Antibody Fv variants against 4-oxalocrotonate tautomerase

The target is 4-oxalocrotonate tautomerase from Alphaproteobacteria.

Target sequence: MTMAITTIRIDYASLPDGFDQSRKDAVAEAIESQLRDSGIKADASDVISHLKIELPTCGLAAAATVLADLGLI

Starting Fv, numbered sequentially along each chain: VH: EVQLVQSGAEVKKPGESLKISCKGSGYTFTSASIGWVRQMPGKGLEWMGIIYPLLSKTRYSPSFQGQVTISADKSITTAYLQWSSLKASDTAMYYCARLPKIDKYFVIDLWGQGTLVTVSS VL: DIVMTQTPLSSPVTLGQPASISCRSSQSLEDEDTDNGLSWLQQRPGQPPRLLIYEASIRFSGVPDRFSGSGAGTDFTLKISRVEAEDVGVYYCMQRARLPYTFGGGTKVEIK

This is the structural model for those sequences.
């Protein structure tokens, strides 16, 4: 069984004002929690220059809805 | 050091409003969601809903949708559960619980001490 | 909603003897990574619940090794290898595979 992975880059300059950027690791974990509770097995991490979100490609459409609701896209 | 401290026991009459609190300390409040759990006297545990404090996004169990309000105030690291009009059937112990990331999993690792709410005429 | 069914309802056990608690889900909890969002909780008399096991089999920090969890999919088991007096209480399974999270009905462990 092949699991295609989609990676999303979100620059920190693109984050809404409500995100506490003093704790970027906490921001990444909060986003990951939101995606996982929506049924999307995502990994989110702070990779210094941006937030990286990895998720199964089959979940991309649902993930886009969640990320839009968070104001990230 | 990591704690969830809930507000004290309440005795109320039907029709009254109530807001109980759950203050988190010793961790980054916005990195863990907070759930609320009801335990009616002598009964098991029931999931009420969850709040993701980063954006104050809330998801309710269907049987509690419209029955309670879950909210949070990030500036004082506190989550809330509130009723606009209590019923006698709301008599129960209410727990808050946090869901941090542990070993790549989001898991309830800590519960508040509970808030007993008694609603009687 | 995923229904979690626990058996037995009550488990009176002689001190030092094993106890075994079963939890069954109405739908598989397993995802494509073979992870199972299944936790076991202990509620001692008069106390809030506490975490024992998460992901079906991983012991939480500070939990004695006499507690072990197993299972996958729809069938899960919590075992206490040698029951001690402090193990008296009600044990719950809880799934977090999908919202709303749901609990089993509980199993009361008591000393006979």

All structures and binding changes are computed rather than measured, and reflect how a structure prediction model scores each variant's interface.

1. The starting Fv, the first template, receives heavy-chain p.Tyr52Asn + p.Phe106Glu and light-chain p.Tyr101Phe. Both tyrosines (CDR-H2 and CDR-L3) hydrogen-bond to target Asp37, while Phe106 (CDR-H3) rests against target helix residues Glu32, Ser33 and Arg36. The candidate is predicted to bind far worse. The model cannot place it reliably, but losing two hydroxyl donors and bringing a carboxylate near target Glu32 are plausible causes.

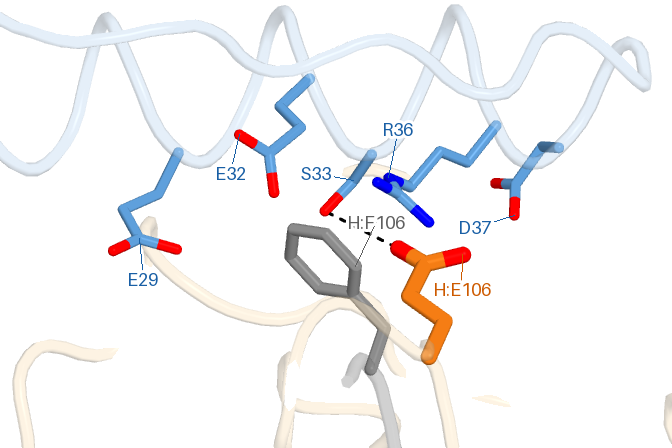
Heavy-chain p.Phe106Glu (old side chain gray, new orange) with target Glu32, Ser33 and Arg36 (blue). Only one of the repeated predictions is pictured each time, with dashes for its possible hydrogen bonds; the discussion ignores those that don't recur across predictions.

2. Heavy-chain p.Ser31Tyr + p.Tyr52Ser + p.Arg59Tyr alters CDR-H1 and CDR-H2. Ser31 grazes target Ala26 and Glu29, Tyr52 contacts target Ser33, Gln34 and Asp37, and Arg59 hydrogen-bonds to target Ser38. The score is about the same, and the template stays. Tyr31 packs against target Arg23 and Ala26, possibly offsetting the contacts lost at the other two positions.

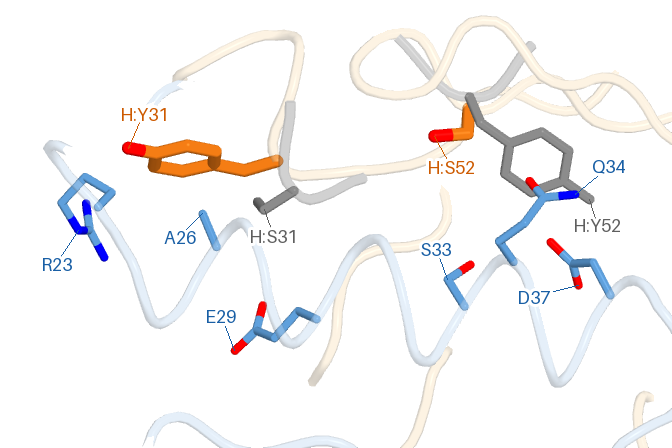
Heavy-chain p.Ser31Tyr + p.Tyr52Ser with target Arg23, Ala26, Gln34 and Asp37.

3. Heavy-chain p.Lys57Glu + p.Lys101Val accompanies light-chain p.Tyr101Phe. Lys57 (CDR-H2) brushes target Gln34 and Asp69, Lys101 (CDR-H3) packs against target Glu29 and pairs with Glu32, and the tyrosine bonds to target Asp37. The predicted effect is strongly negative. No dependable pose emerges, although all three substitutions plausibly match this acidic surface less well.

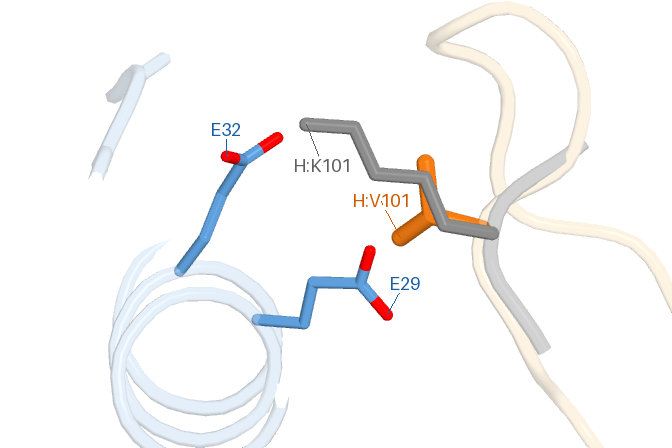
Heavy-chain p.Lys101Val, overlaid on the template's pose, with target Glu29 and Glu32.

4. Heavy-chain p.Leu55Lys + p.Lys57Arg replaces a CDR-H2 leucine lying against target Phe19 and Leu70, and the lysine near target Asp69. Predicted binding is essentially unchanged, and neither substitution is kept. Lys55 preserves the packing, probably through its methylene groups. Arg57 forms a salt bridge with target Asp69, perhaps balanced by the lost bond between heavy-chain Arg59 and target Ser38.

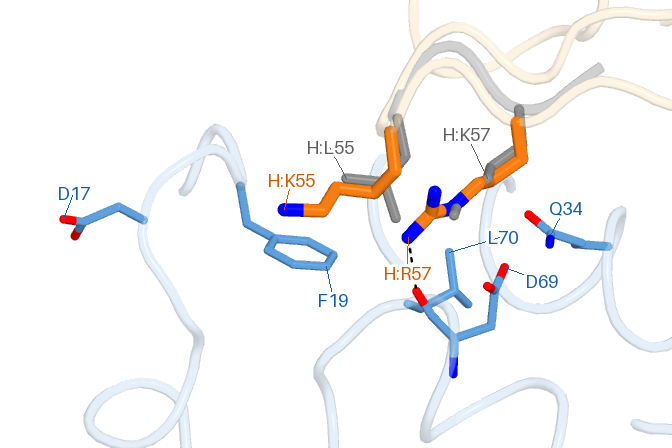
Heavy-chain p.Leu55Lys + p.Lys57Arg with target Phe19, Gln34, Asp69 and Leu70.

5. Light-chain p.Asp31Ser + p.Ala97Gly changes a CDR-L1 aspartate paired with target Lys41 and a CDR-L3 alanine without steady contacts. The candidate is superior by the score and becomes the template. Ser31 gives up the salt bridge, and Gly97 only skims the target. Elsewhere, light-chain Asp35 pairs with target Arg36 and heavy-chain Leu54 gains a backbone hydrogen bond to target Asp20, so the benefit may come from a shift in how the Fv sits.

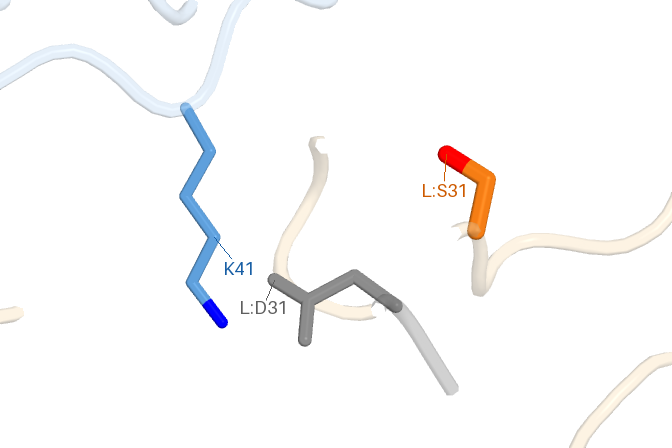
Light-chain p.Asp31Ser with target Lys41.

6. Heavy-chain p.Ser31Asp + p.Leu54Ile replaces a serine now grazing target Arg23 and a CDR-H2 leucine contacting target Asp20, Ala26 and Val27. The pair is predicted to improve binding greatly and is carried forward. Asp31 forms a salt bridge with target Arg23, while Ile54 keeps the leucine's contacts. The new charge pair is the most visible explanation, though the branched isoleucine may also steady the loop; neither is tested alone.

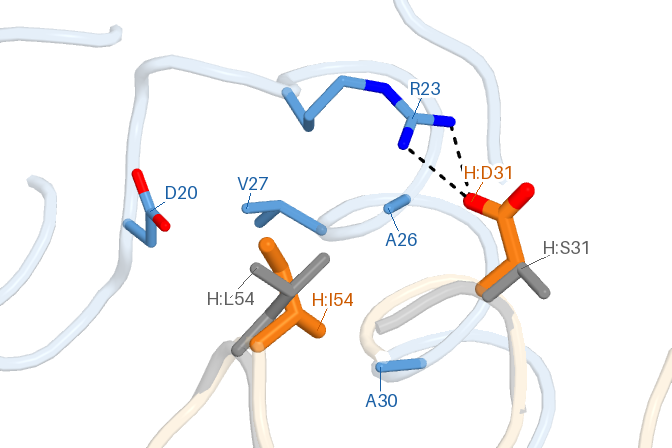
Heavy-chain p.Ser31Asp + p.Leu54Ile with target Asp20, Arg23, Ala26 and Val27.

7. Heavy-chain p.Leu55Glu comes with light-chain p.Gly97Ala. Leu55 now sits against target Phe19, Val27 and Ala30, and Gly97 lightly touches target Arg36, Asp37 and Gly39. The candidate is less likely to bind, by the model. Glu55 hydrogen-bonds to target Gln34 but brings a carboxylate against nonpolar Phe19 and Leu70, where shedding water is probably costly. Heavy-chain Ile54 also loses its backbone bond to target Asp20.

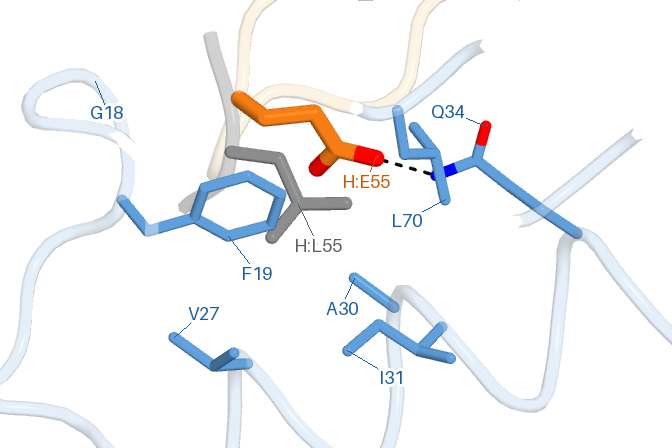
Heavy-chain p.Leu55Glu with target Phe19, Gln34 and Leu70.

8. Heavy-chain p.Leu55Asp and light-chain p.Asp33Gln replace the same leucine and a CDR-L1 aspartate that touches target Pro56 and bonds to the backbone of target Lys41. The predicted effect is negative. Gln33 keeps that backbone bond and meets target Cys58. Asp55 bonds to target Gln34 but packs only against Phe19, again suggesting that an acid suits this patch poorly.

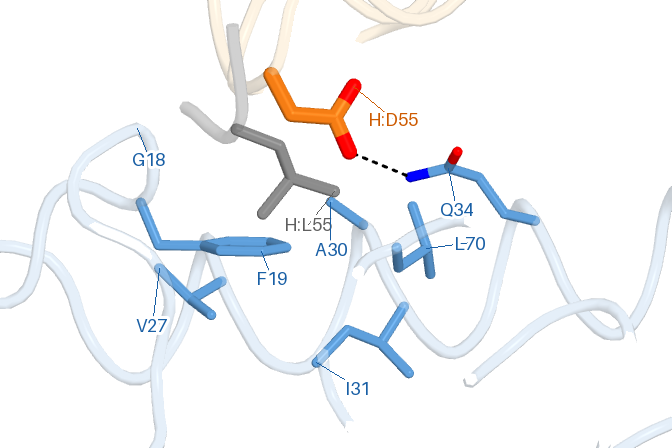
Heavy-chain p.Leu55Asp with target Phe19, Val27, Ala30 and Gln34.

9. Heavy-chain p.Asp103Glu joins light-chain p.Asp33Gln + p.Gly97Ala. Asp103 (CDR-H3) has no lasting partner, Asp33 contacts target Lys41 and Pro56, and Gly97 lies near target Arg36. The candidate is inferior by the score. Gln33 trades target Pro56 for Cys58, and the other two sites change little, so local contacts do not explain the result. More distant losses, including heavy-chain Lys74's salt bridge with target Asp20, may contribute.

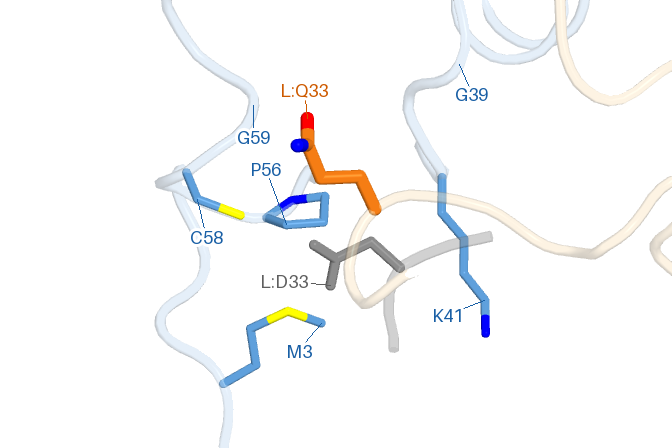
Light-chain p.Asp33Gln with target Lys41, Pro56 and Cys58.

10. Heavy-chain p.Leu55Tyr + p.Leu99Lys is combined with light-chain p.Gly97Ala. Leu55 covers target Phe19, Val27 and Ala30, whereas Leu99 (CDR-H3) just reaches target Ser33 and Gly97 skims the region of target Arg36. The candidate is predicted to bind better and becomes the template. Tyr55 packs against target Phe19, Ala30, Ile31 and Leu70, and hydrogen-bonds to Gln34 and the helix backbone. Lys99 bonds to target Ser33 and pairs with Asp37, while Ala97 remains marginal. A ring with a polar tip and a cation beside an acid could both help, but their shares are unresolved.

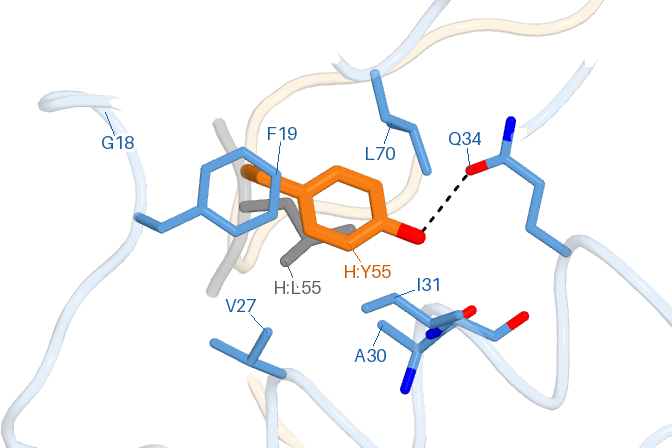
Heavy-chain p.Leu55Tyr with target Phe19, Ala30, Ile31, Gln34 and Leu70.

11. Heavy-chain p.Lys57Leu + p.Arg59Leu changes a lysine that now pairs with target Asp69 and touches Leu70, and an arginine bonded to target Ser38. The substitutions are predicted to impair binding. Leu57 still meets target Leu70, and Leu59 only grazes target Gln34. Neither can form the former polar links, which likely accounts for the decline.

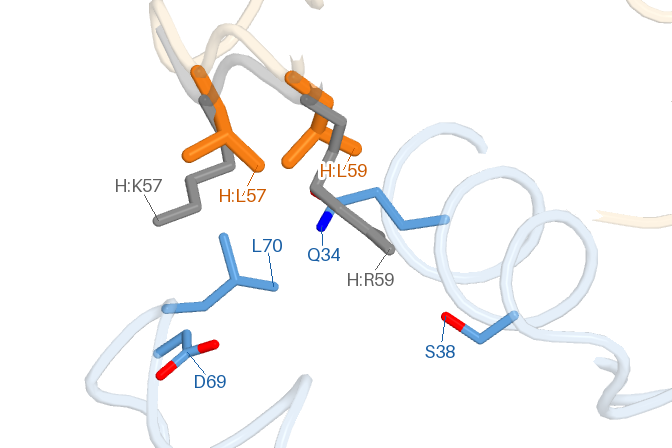
Heavy-chain p.Lys57Leu + p.Arg59Leu with target Gln34, Ser38, Asp69 and Leu70.

12. Heavy-chain p.Tyr52Asn is paired with light-chain p.Thr34Leu. Tyr52 lies along target Ser33 and Gln34 and bonds to Asp37; Thr34 (CDR-L1) makes no consistent contact. The candidate is far inferior by the score. Asn52 scarcely reaches target Ala30, Leu34 stays unengaged, and heavy-chain Tyr55 loses target Ile31. Removal of the ring is the likelier cause, although candidate 2 tolerates serine here, so the cost may depend on the replacement and its neighbours.

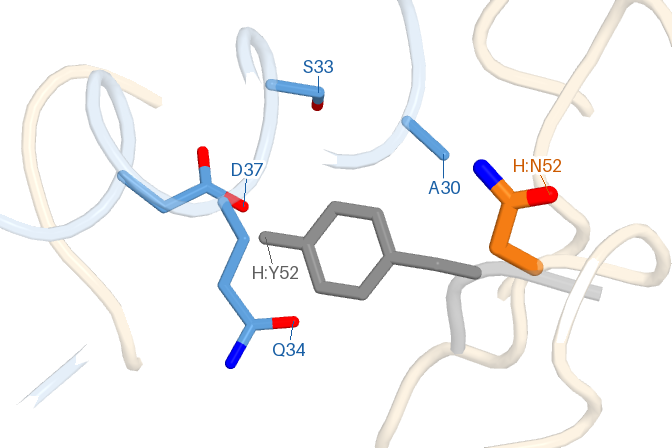
Heavy-chain p.Tyr52Asn with target Ala30, Ser33, Gln34 and Asp37.

13. Heavy-chain p.Tyr55Ile + p.Phe106Ala and light-chain p.Tyr101Lys replace rings that contact, respectively, the target's Phe19 patch, its helix around Ser33, and its Asp37. By the model, the candidate is much less likely to bind. Ile55 keeps nonpolar contacts without the hydrogen bonds, and Ala106 hardly reaches target Ser33. Light-chain Lys101 forms a salt bridge with target Asp37, apparently too little to compensate.

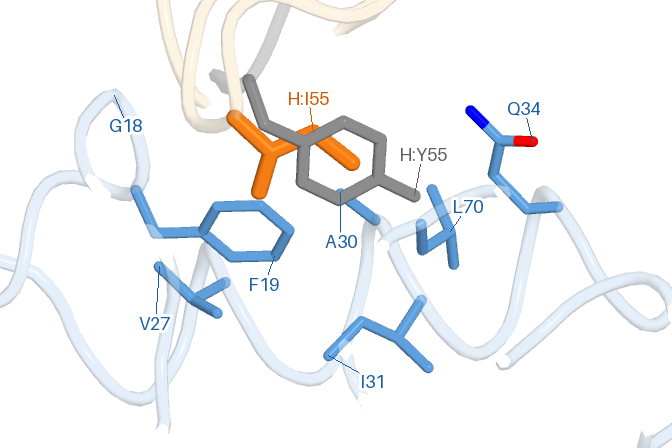
Heavy-chain p.Tyr55Ile with target Phe19, Val27, Ala30 and Gln34.

14. Heavy-chain p.Thr28Gln + p.Lys57Arg accompanies light-chain p.Leu99Tyr. Thr28 (CDR-H1) brushes target Arg23, Lys57 pairs with target Asp69, and Leu99 (CDR-L3) meets target Asp37 through packing and a backbone bond. The candidate is comparable by the score, and the template stands. Gln28 remains peripheral, Arg57 bonds to the backbone of target Asp69 and Leu70, and Tyr99 retains the backbone bond. These exchanges appear to be roughly even.

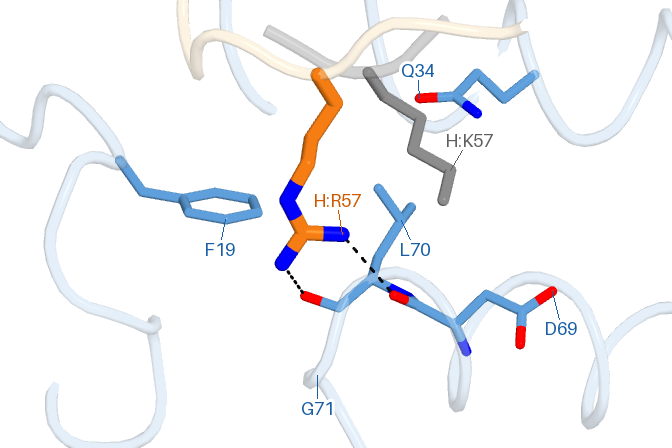
Heavy-chain p.Lys57Arg with target Asp69 and Leu70.

15. Heavy-chain p.Tyr52Gln + p.Tyr55Arg replaces the tyrosines bonded to target Asp37 and Gln34, respectively. The candidate is predicted to bind worse. Gln52 bonds to the backbone of target Ala30 instead. Arg55 retains target Phe19, Gln34 and Leu70 but loses Ala30 and Ile31, suggesting that flexible polar side chains only partly stand in for these rings.

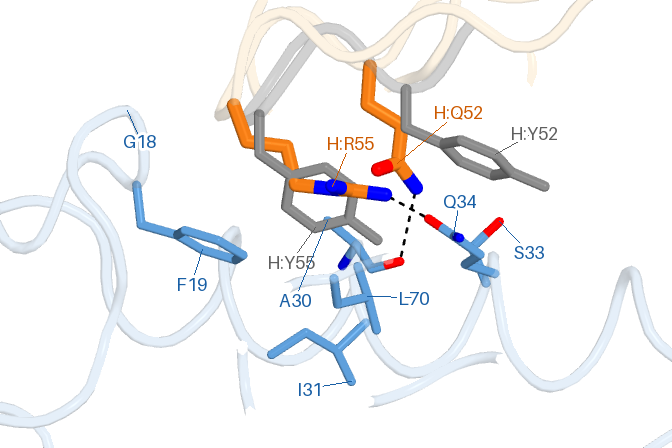
Heavy-chain p.Tyr52Gln + p.Tyr55Arg with target Phe19, Ala30, Gln34 and Leu70.

16. Heavy-chain p.Tyr55Asn + p.Lys57Leu alters the tyrosine spanning target Phe19, Ala30, Ile31 and Leu70, and the lysine paired with target Asp69. The predicted effect is large and negative. Asn55 touches only target Phe19, and Leu57 only target Leu70. Asparagine is probably too short and polar to fill the patch, and the missing salt bridge may add to the cost.

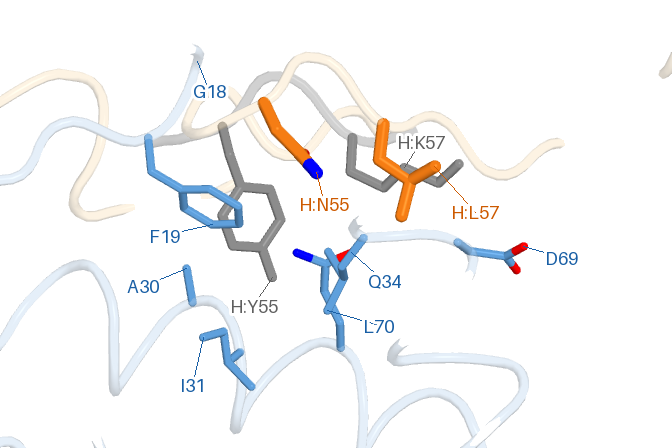
Heavy-chain p.Tyr55Asn + p.Lys57Leu with target Phe19, Ile31, Asp69 and Leu70.

17. Heavy-chain p.Asp31Tyr + p.Tyr55Asn changes the partner of target Arg23 and the tyrosine on the target's Phe19 patch. The combination is predicted to impair binding severely. Tyr31 hydrogen-bonds to target Arg23 and Asp25 and packs against Ala26, while Asn55 again keeps only target Phe19. The new contacts seemingly cannot replace both a charge pair and a filled patch.

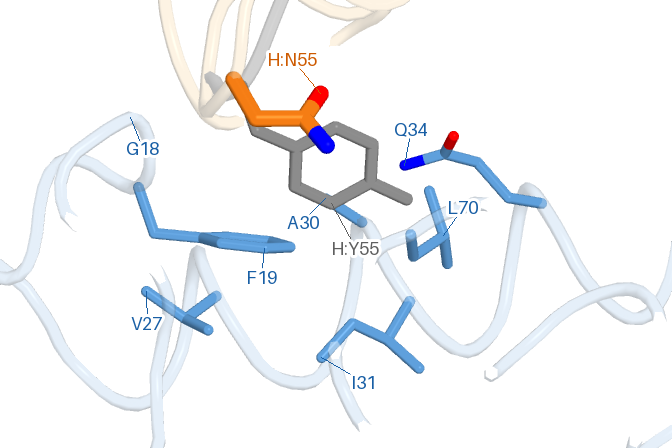
Heavy-chain p.Tyr55Asn with target Phe19, Ala30, Ile31 and Leu70.

18. Heavy-chain p.Ile54Val + p.Phe106Ala replaces an isoleucine against target Arg23, Ala26 and Val27 and a phenylalanine against target Glu32, Ser33 and Arg36. The candidate is predicted to bind much worse. Val54 keeps most of its packing and gains a backbone bond to target Asp20, whereas Ala106 is almost out of reach. The lost ring is the more probable cause, consistent with candidates 1 and 13.

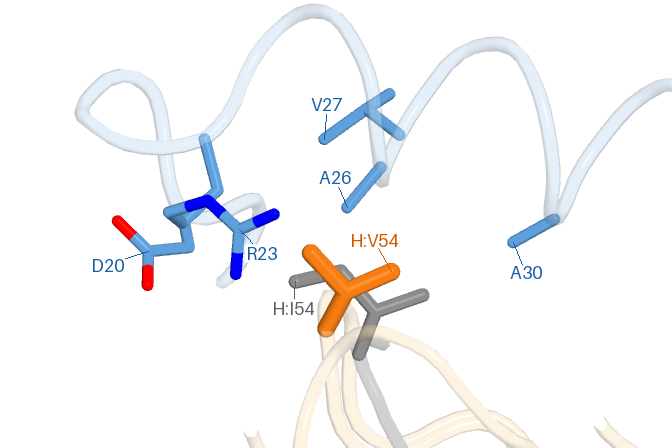
Heavy-chain p.Ile54Val with target Asp20, Arg23, Ala26 and Val27.

Candidate 10 is the best overall and is predicted to bind far better than the starting Fv, with a confidently modelled interface. It carries heavy-chain p.Ser31Asp + p.Leu54Ile + p.Leu55Tyr + p.Leu99Lys and light-chain p.Asp31Ser, with light-chain position 97 back at alanine.

Final sequence: VH: EVQLVQSGAEVKKPGESLKISCKGSGYTFTDASIGWVRQMPGKGLEWMGIIYPIYSKTRYSPSFQGQVTISADKSITTAYLQWSSLKASDTAMYYCARKPKIDKYFVIDLWGQGTLVTVSS VL: DIVMTQTPLSSPVTLGQPASISCRSSQSLESEDTDNGLSWLQQRPGQPPRLLIYEASIRFSGVPDRFSGSGAGTDFTLKISRVEAEDVGVYYCMQRARLPYTFGGGTKVEIK

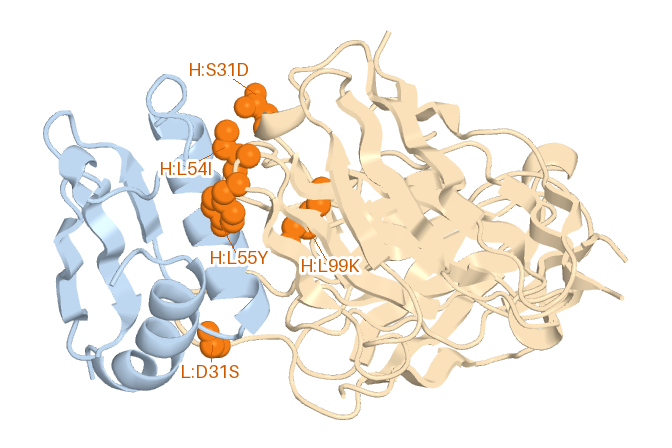
The final complex, with the target pale blue, the Fv pale orange and side chains that differ from the start as orange spheres.

The predictions favor aromatic side chains along the target helix from Ala30 to Asp37, although every candidate changes several residues and individual roles remain inferences. Heavy-chain Tyr55 combines nonpolar packing with hydrogen bonds, heavy-chain Tyr52 and Phe106 flank target Ser33, and light-chain Tyr101 offers a hydroxyl to target Asp37. Aliphatic heavy-chain Ile54 covers target Ala26 and Val27.

Around this core, the model favors complementary charges: heavy-chain Asp31 facing target Arg23, and heavy-chain Lys57, Lys99 and Lys101 facing target Asp69, Asp37 and Glu32, respectively. Arginine appears acceptable at heavy-chain position 57, and the light-chain Asp31 salt bridge appears dispensable. In the heavy chain, the predictions argue against acidic or short polar residues at position 55, asparagine at 52, removal of the ring at 106, and nonpolar replacements for the basic residues that reach the target.